# Antibody recognition of a bacterial microcompartment shell protein

A surface that mixes β-strand backbone, nonpolar side chains and charges of both signs poses a chemical problem: a binder must cover the nonpolar groups while compensating the polar ones for the water they lose. The site examined here, on the bacterial microcompartment protein homohexamer of *Haliangium ochraceum*, was such a surface.

Target sequence: MADALGMIEVRGFVGMVEAADAMVKAAKVELIGYEKTGGGYVTAVVRGDVAAVKAATEAGQRAAERVGEVVAVHVIPRPHVNVDAALPLGRTPGMDKSA

Starting antibody Fv: VH: EVQLVESGGGLVQPGGSLRLSCAASGFTLSIFQMNWVRQAPGKGLEWVGEIRLKGGSITTHYAESVKGRFTISRDDSKNSLYLQMNSLKTEDTAVYYCARLGIFVLIINGKLYAVSPWGQGTTVTVSS VL: DIVMTQTPLSLSVTPGQPASISCKSSQSLVDPDGDTYLNWVLQKPGQSPQRLIYEASNRDSGVPDRFSGSGSGTDFTLKISRVEAEDVGVYYCMQDLSPPTFGQGTKLEIK

Predicted structure:
Amino acid sequence: MADALGMIEVRGFVGMVEAADAMVKAAKVELIGYEKTGGGYVTAVVRGDVAAVKAATEAGQRAAERVGEVVAVHVIPRPHVNVDAALPLGRTPGMDKSA
Amino acid sequence: EVQLVESGGGLVQPGGSLRLSCAASGFTLSIFQMNWVRQAPGKGLEWVGEIRLKGGSITTHYAESVKGRFTISRDDSKNSLYLQMNSLKTEDTAVYYCARLGIFVLIINGKLYAVSPWGQGTTVTVSS
Amino acid sequence: DIVMTQTPLSLSVTPGQPASISCKSSQSLVDPDGDTYLNWVLQKPGQSPQRLIYEASNRDSGVPDRFSGSGSGTDFTLKISRVEAEDVGVYYCMQDLSPPTFGQGTKLEIK
């Protein structure tokens, strides 16, 4: 079902929250996480159908621009086929295996 | 499950070249910052370089000790990260890790998980 | 580059006793939003590094509560309230505000 990723990079955490909230309200997408990349920059990542992701990122960009600077918006229509949506356990084996 | 698996290490002569690979699973490499970190035998951790997407462009940065000799790249179709090492020196002997170092938060079933995955490492030995 | 300096470089601790490791940075690790980019990483013998603490004081999931981080600006401390045998290894502080840099490491041993 979900075969696209969308992301919005903004300056400031508040702008990222605004973008994320707008994205999930505007279309059928799932917020799958965020990354703080240093210097005050934060990127929100959503997943869904390509059309939904495009609609979400457009709405998210507009919402974030009201409160801060949007640095980049990206849509990846077909991410790599071996991406696993299961619980990510990037730690030492046995430390955290819960969903 | 998020995993990073390095490969391509081995024995090489000074002045030689080697390419390391890091295969990622459980997440899409192309949208996140990735790092190479190395550890010489009996020594501490040393950052080697990063690759990231910034402002729509792929950018790379390197530690001064490897700048001009090492190149980080990635292949989005294989969800893999690479470290091309040229003009190798004996001081480049180390275990090489690929890793996500920054603050990354995954949201799964409404719960937040802060993760910083590291691979198991691949050993590079540079000697005559 | 931001220089990270750890003290001590080696600790030998009786089981059940506390341990404390200091880390100093050559410049502030606080970003414009007030977030602190200081991490603590443990490398157990024969294993890959693993993060224990992010943003100076937050434990990663699965990290026992006997580990605590504190500090601000340029001075940071990792404390272990009661050292256990499984805590042996080398502890690194690491900043990720700019290109990442690591402290020299502190080897923790049980005596």

All structures and outcomes were computed, so statements about binding reflect predicted interface quality, untested by experiment. Each design was built on and compared with the best so far, termed the parent sequence. Antibody residues are marked heavy or light, and all others belong to the target. Numbering is sequential along each chain.

## 1. Heavy Thr28Val, heavy Arg52Gln and light Asp35Glu

These substitutions were together predicted to be deleterious. In CDR-H2, heavy Arg52 had hydrogen-bonded to the backbone and side chain of target Thr37, which the shorter glutamine scarcely reached. Heavy Val28 in CDR-H1 added contacts with Pro79 and Ala85, and light Glu35 in CDR-L1 preserved a salt bridge to Lys36. The lost hydrogen bonds were a plausible cause, although the pose also moved.

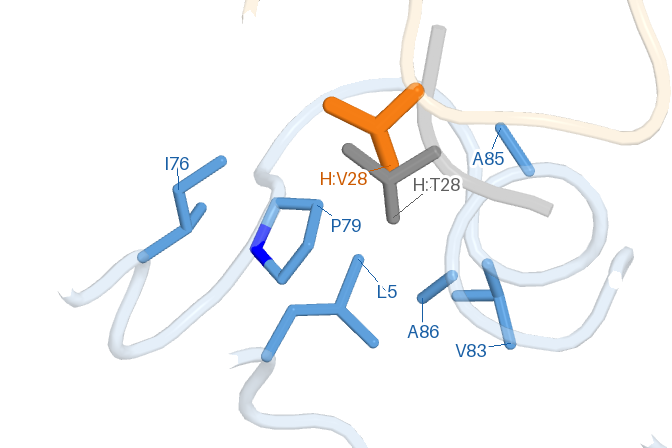
Heavy Thr28Val near target Leu5, Pro79 and Ala85, with the old side chain gray, the new one orange and target residues blue. The close-ups each come from a single predicted structure, whose polar contacts are dashed; the text goes by what most predictions agree on, which may be fewer bonds.

## 2. Heavy Gly102Ser

This CDR-H3 substitution was predicted to be neutral and was not retained. Where glycine had made no stable contact, serine hydrogen-bonded to target Glu35 and rested against Thr37. The antibody shifted, however, and CDR-H1 lost contacts with Leu5, Val45 and Glu35, perhaps cancelling the gain.

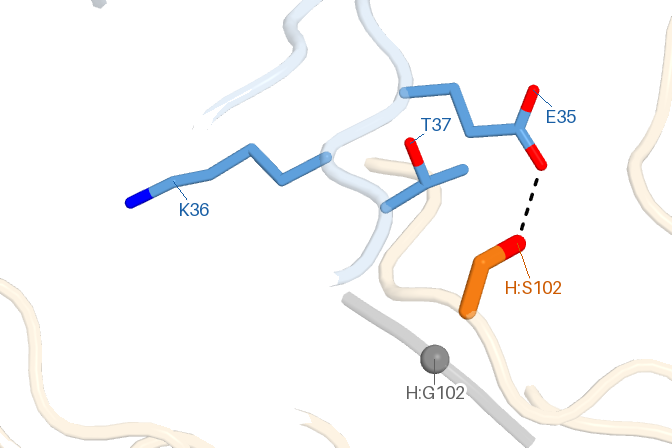
Heavy Gly102Ser beside target Glu35, Lys36 and Thr37.

## 3. Heavy Thr28Ile, heavy Ile103Val and light Pro32Ser

The predicted effect of this combination was negative. Heavy Ile28 reached beyond target Leu5 to Ile76, Pro79 and Val83, but in the altered pose heavy Ile31 left Val45 and Ile76. In CDR-H3, the smaller heavy Val103 kept its backbone hydrogen bond to Lys36 while losing the accompanying packing. Light position 32 made no stable contact with either side chain.

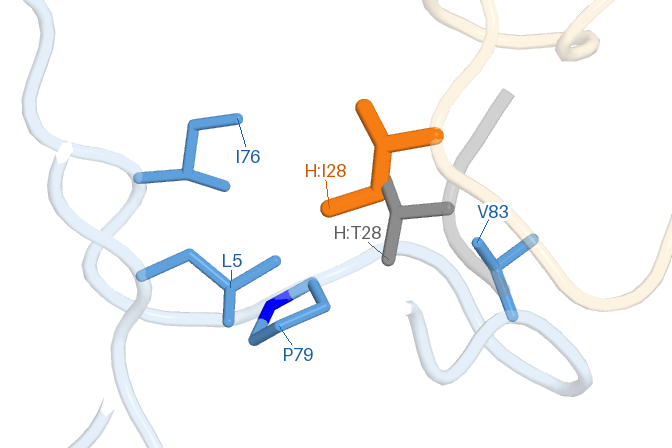
Heavy Thr28Ile among target Leu5, Ile76, Pro79 and Val83.

## 4. Heavy Ile107Tyr and light Asp33Tyr

The two tyrosines were computed to be unfavorable, leaving the parent sequence unchanged. Heavy Tyr107 in CDR-H3 maintained the backbone bond to target Ile32 but lost isoleucine's fit against Leu31 and Gly33, suggesting that a ring suited this spot poorly. Light Tyr33 in CDR-L1 lay against Arg11, Gly12 and Gly40, a region aspartate had only grazed. Heavy Arg52 also lost part of its hold on Thr37.

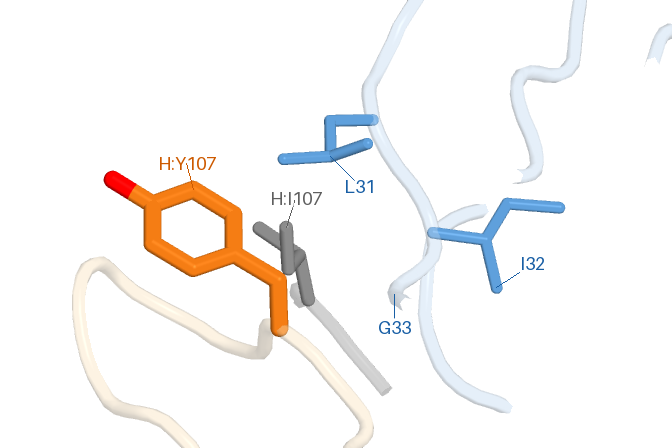
Heavy Ile107Tyr alongside target Leu31, Ile32 and Gly33.

## 5. Heavy Leu106Glu

This CDR-H3 substitution was predicted to be beneficial and entered the parent sequence. Both side chains only brushed target Ile32 and Gly33. Heavy Phe104 gained contact with Gly33, whereas the salt bridge from heavy Arg100 to Glu35 was among several losses. These contacts did not explain the improvement.

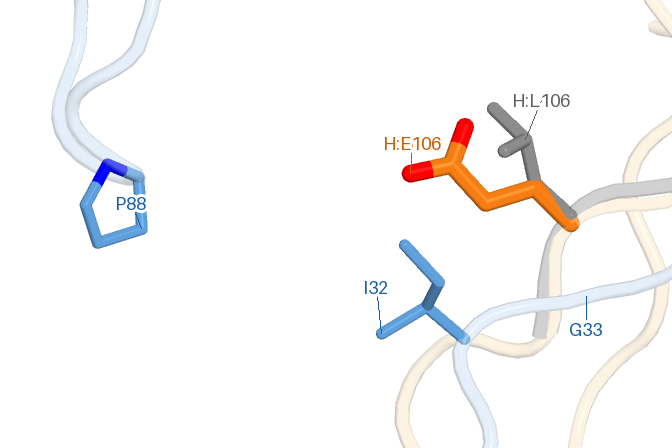
Heavy Leu106Glu near target Ile32, Gly33 and Pro88.

## 6. Light Asp35Glu

Alone, this substitution was predicted to be neutral and was not adopted. The longer side chain kept the salt bridge to target Lys36 and added packing against it. Either carboxylate apparently served, which suggested that the penalty in design 1 arose from the heavy-chain substitutions.

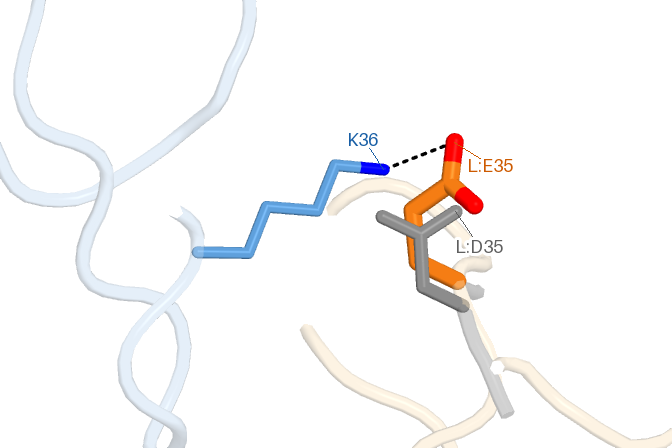
Light Asp35Glu beside target Lys36.

## 7. Heavy Gly55Ala and heavy Leu112Glu

This pair was predicted to be tolerated without benefit, so the parent sequence stood. Heavy Glu112 in CDR-H3 formed a salt bridge to target Lys36, where leucine had lacked a steady partner. With the pose displaced, heavy position 55 in CDR-H2 exchanged a backbone hydrogen bond to Glu9 for glancing contact with Val71, Ala72 and Val73. Gain and loss may have balanced.

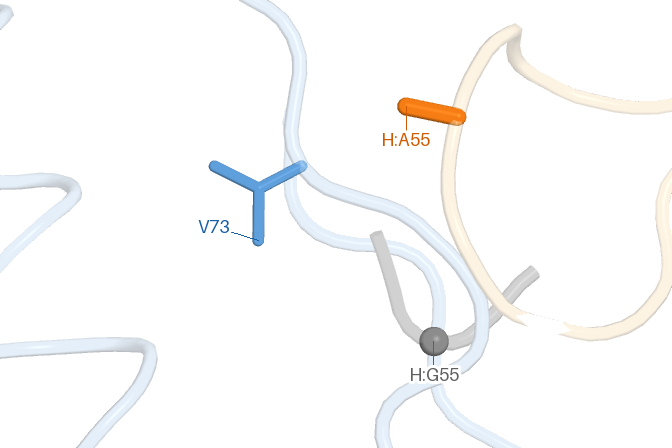
Heavy Gly55Ala near target Val73, with the old binder superimposed on the new pose.

## 8. Heavy Ser30Gly, heavy Gly102Ser and light Tyr37Trp

These substitutions were computed to be slightly favorable and were carried forward. In CDR-L1, light Tyr37 had met only target Gly38, whereas the broader indole also covered Lys36 and Thr37. Heavy Ser102 again hydrogen-bonded to Glu35, now joined by the backbone of heavy Gln33. Heavy Gly30 in CDR-H1 gave up only a marginal contact with Ile76. The individual contributions could not be separated.

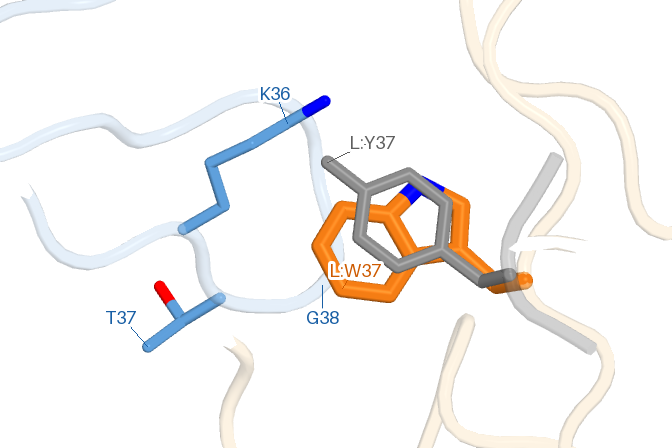
Light Tyr37Trp with target Lys36, Thr37 and Gly38.

## 9. Heavy Lys54Leu, heavy Gly55Ala and heavy Leu112Glu

The predicted effect was slightly negative, and the set was dropped. In CDR-H2, heavy Lys54 had rested on target Tyr41, but leucine in the shifted pose merely skimmed Glu9. Heavy Ala55 stayed peripheral, and heavy Glu112 approached Tyr34 without bridging to Lys36. Heavy Arg52 also lost a salt bridge to Glu9, so a loosened CDR-H2 may have contributed.

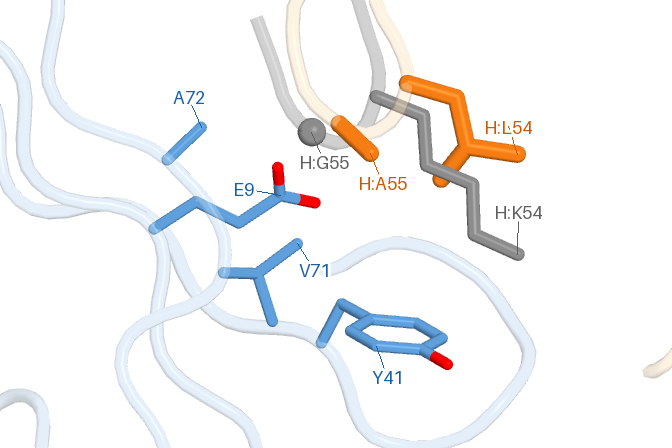
Heavy Gly55Ala and heavy Lys54Leu near target Glu9, Tyr41, Val71 and Ala72.

## 10. Heavy Gly55Ala and heavy Ala114Val

This design was predicted to be advantageous and became the parent sequence. Heavy Ala55 made a backbone hydrogen bond to target Glu9, which glycine had only approached in the parent model, and light Asp33 gained a salt bridge to Arg11. Heavy position 114 in CDR-H3 had no stable contact before or after. Either substitution could have influenced loop conformation, but the alanine's mixed results in designs 7 and 9 argued against crediting it alone.

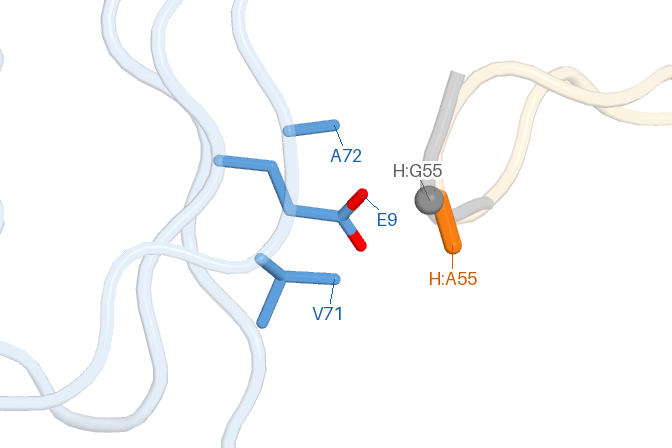
Heavy Gly55Ala with target Glu9, Val71 and Ala72.

## 11. Heavy Glu106Leu

This reversion was predicted to be neutral, and glutamate was kept. Leucine settled against target Ile32, Pro88 and Leu89, replacing faint contacts, while the salt bridges from heavy Arg52 to Glu9 and light Asp33 to Arg11 disappeared. Nonpolar packing may have offset those losses. The advantage in design 5 thus appeared to depend on the surrounding sequence.

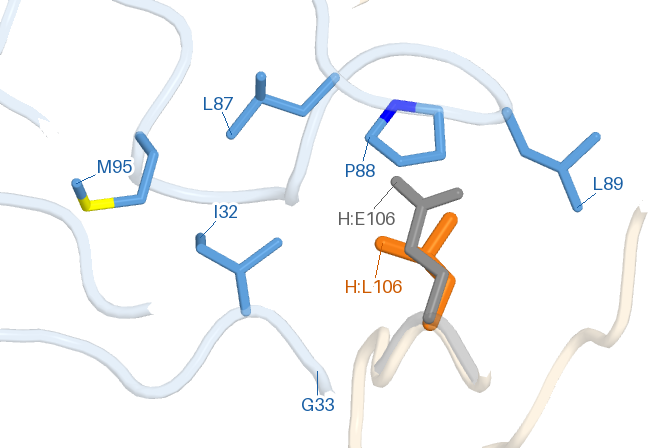
Heavy Glu106Leu among target Ile32, Gly33, Pro88 and Leu89.

## 12. Heavy Lys54Leu, heavy Asn109Asp and heavy Val115Thr

The predicted effect was slightly positive, and all three were retained. Unlike in design 9, heavy Leu54 lay against target Tyr41, offering a nonpolar surface to a ring that lysine had here only grazed. In CDR-H3, heavy position 109 remained out of steady contact, and heavy Thr115 came just within reach of Gly90, Thr92 and Met95. The leucine contact was a possible source of the gain, but was not isolated.

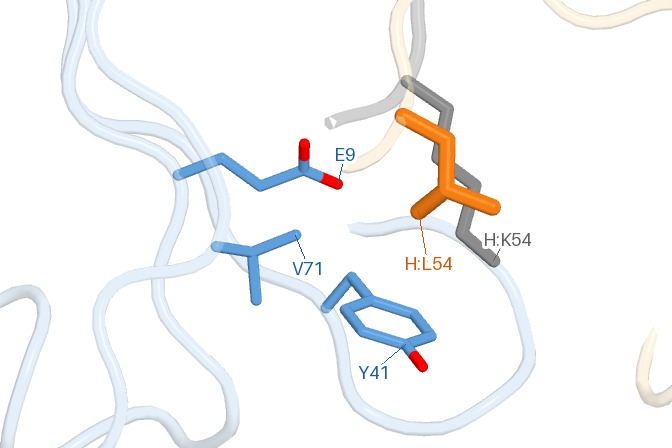
Heavy Lys54Leu near target Glu9, Tyr41 and Val71.

## 13. Heavy Thr115Gln and light Asp33Tyr

This pair was predicted to be tolerated but did not displace the parent sequence. Heavy Gln115 lost threonine's faint contacts, and light Tyr33 traded the salt bridge with target Arg11 for packing against Arg11, Gly12 and Gly40 as the pose moved. Tolerance of this tyrosine suggested that heavy Ile107Tyr had been the likelier liability in design 4.

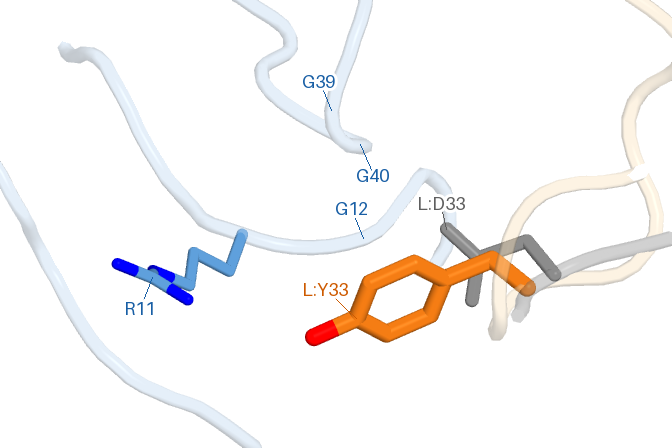
Light Asp33Tyr beside target Arg11, Gly12, Gly39 and Gly40.

## 14. Heavy Ile31Thr and heavy Val105Ile

These substitutions were predicted to be damaging and were discarded. Heavy Ile31 in CDR-H1 had spanned target Leu5, Met7, Val45 and Ile76, whereas the smaller, polar threonine reached only Met7 and Val45. Heavy Ile105 in CDR-H3 reproduced valine's backbone bond and packing with Tyr34. Poorer coverage of the hydrophobic patch was the likelier cause, although the pose also changed.

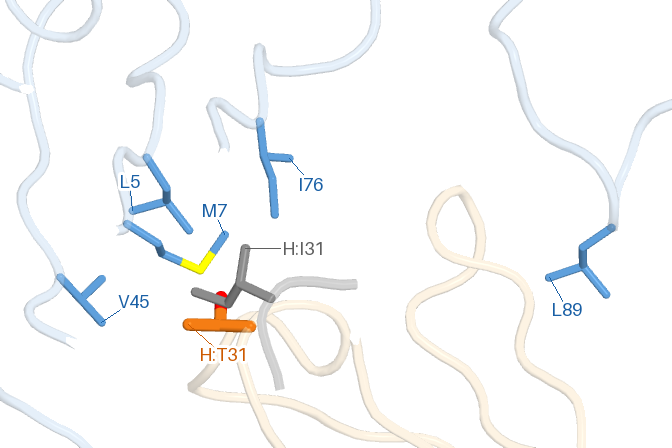
Heavy Ile31Thr among target Leu5, Met7, Val45 and Ile76.

## The resulting interface

Design 12 was the best overall, with a confidently modelled interface computed to be far more favorable than the starting one. It carried heavy Ser30Gly, Lys54Leu, Gly55Ala, Gly102Ser, Leu106Glu, Asn109Asp, Ala114Val and Val115Thr, together with light Tyr37Trp.

Final sequence: VH: EVQLVESGGGLVQPGGSLRLSCAASGFTLGIFQMNWVRQAPGKGLEWVGEIRLLAGSITTHYAESVKGRFTISRDDSKNSLYLQMNSLKTEDTAVYYCARLSIFVEIIDGKLYVTSPWGQGTTVTVSS VL: DIVMTQTPLSLSVTPGQPASISCKSSQSLVDPDGDTWLNWVLQKPGQSPQRLIYEASNRDSGVPDRFSGSGSGTDFTLKISRVEAEDVGVYYCMQDLSPPTFGQGTKLEIK

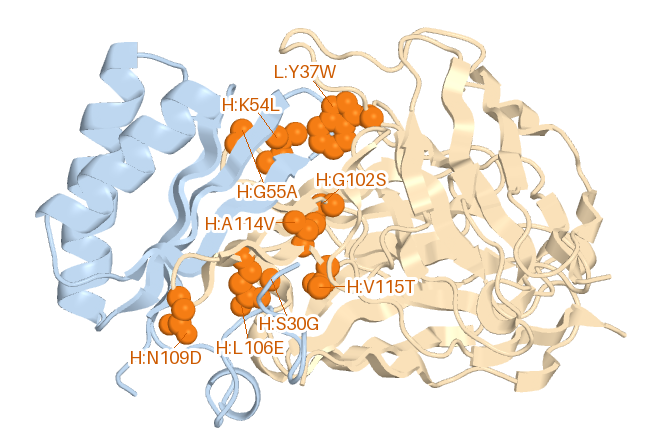
The final complex, with the target pale blue, the antibody pale orange and side chains differing from the start as orange spheres.

The predictions favored a CDR-H3 paired with the target's strand, through backbone bonds from heavy positions 103, 105 and 107 to Lys36, Tyr34 and Ile32. They also favored branched aliphatic side chains at heavy 31, over the patch around Met7, and at heavy 107, against Leu31. A small hydrogen-bond donor at heavy 102 for Glu35, a broad aromatic at light 37 and leucine at heavy 54 belonged to modestly beneficial combinations.

Around this core, the preferred model matched charges: heavy Arg52 with target Glu9, light Asp35 and light Glu55 with Lys36, light Asp33 with Arg11, and heavy Glu106 with Arg91, although the last two pairings appeared replaceable. On the evidence of combined substitutions, the predictions disfavored a small polar residue at heavy 31, an aromatic ring at heavy 107, and shortening heavy Arg52 so that it no longer reached Thr37.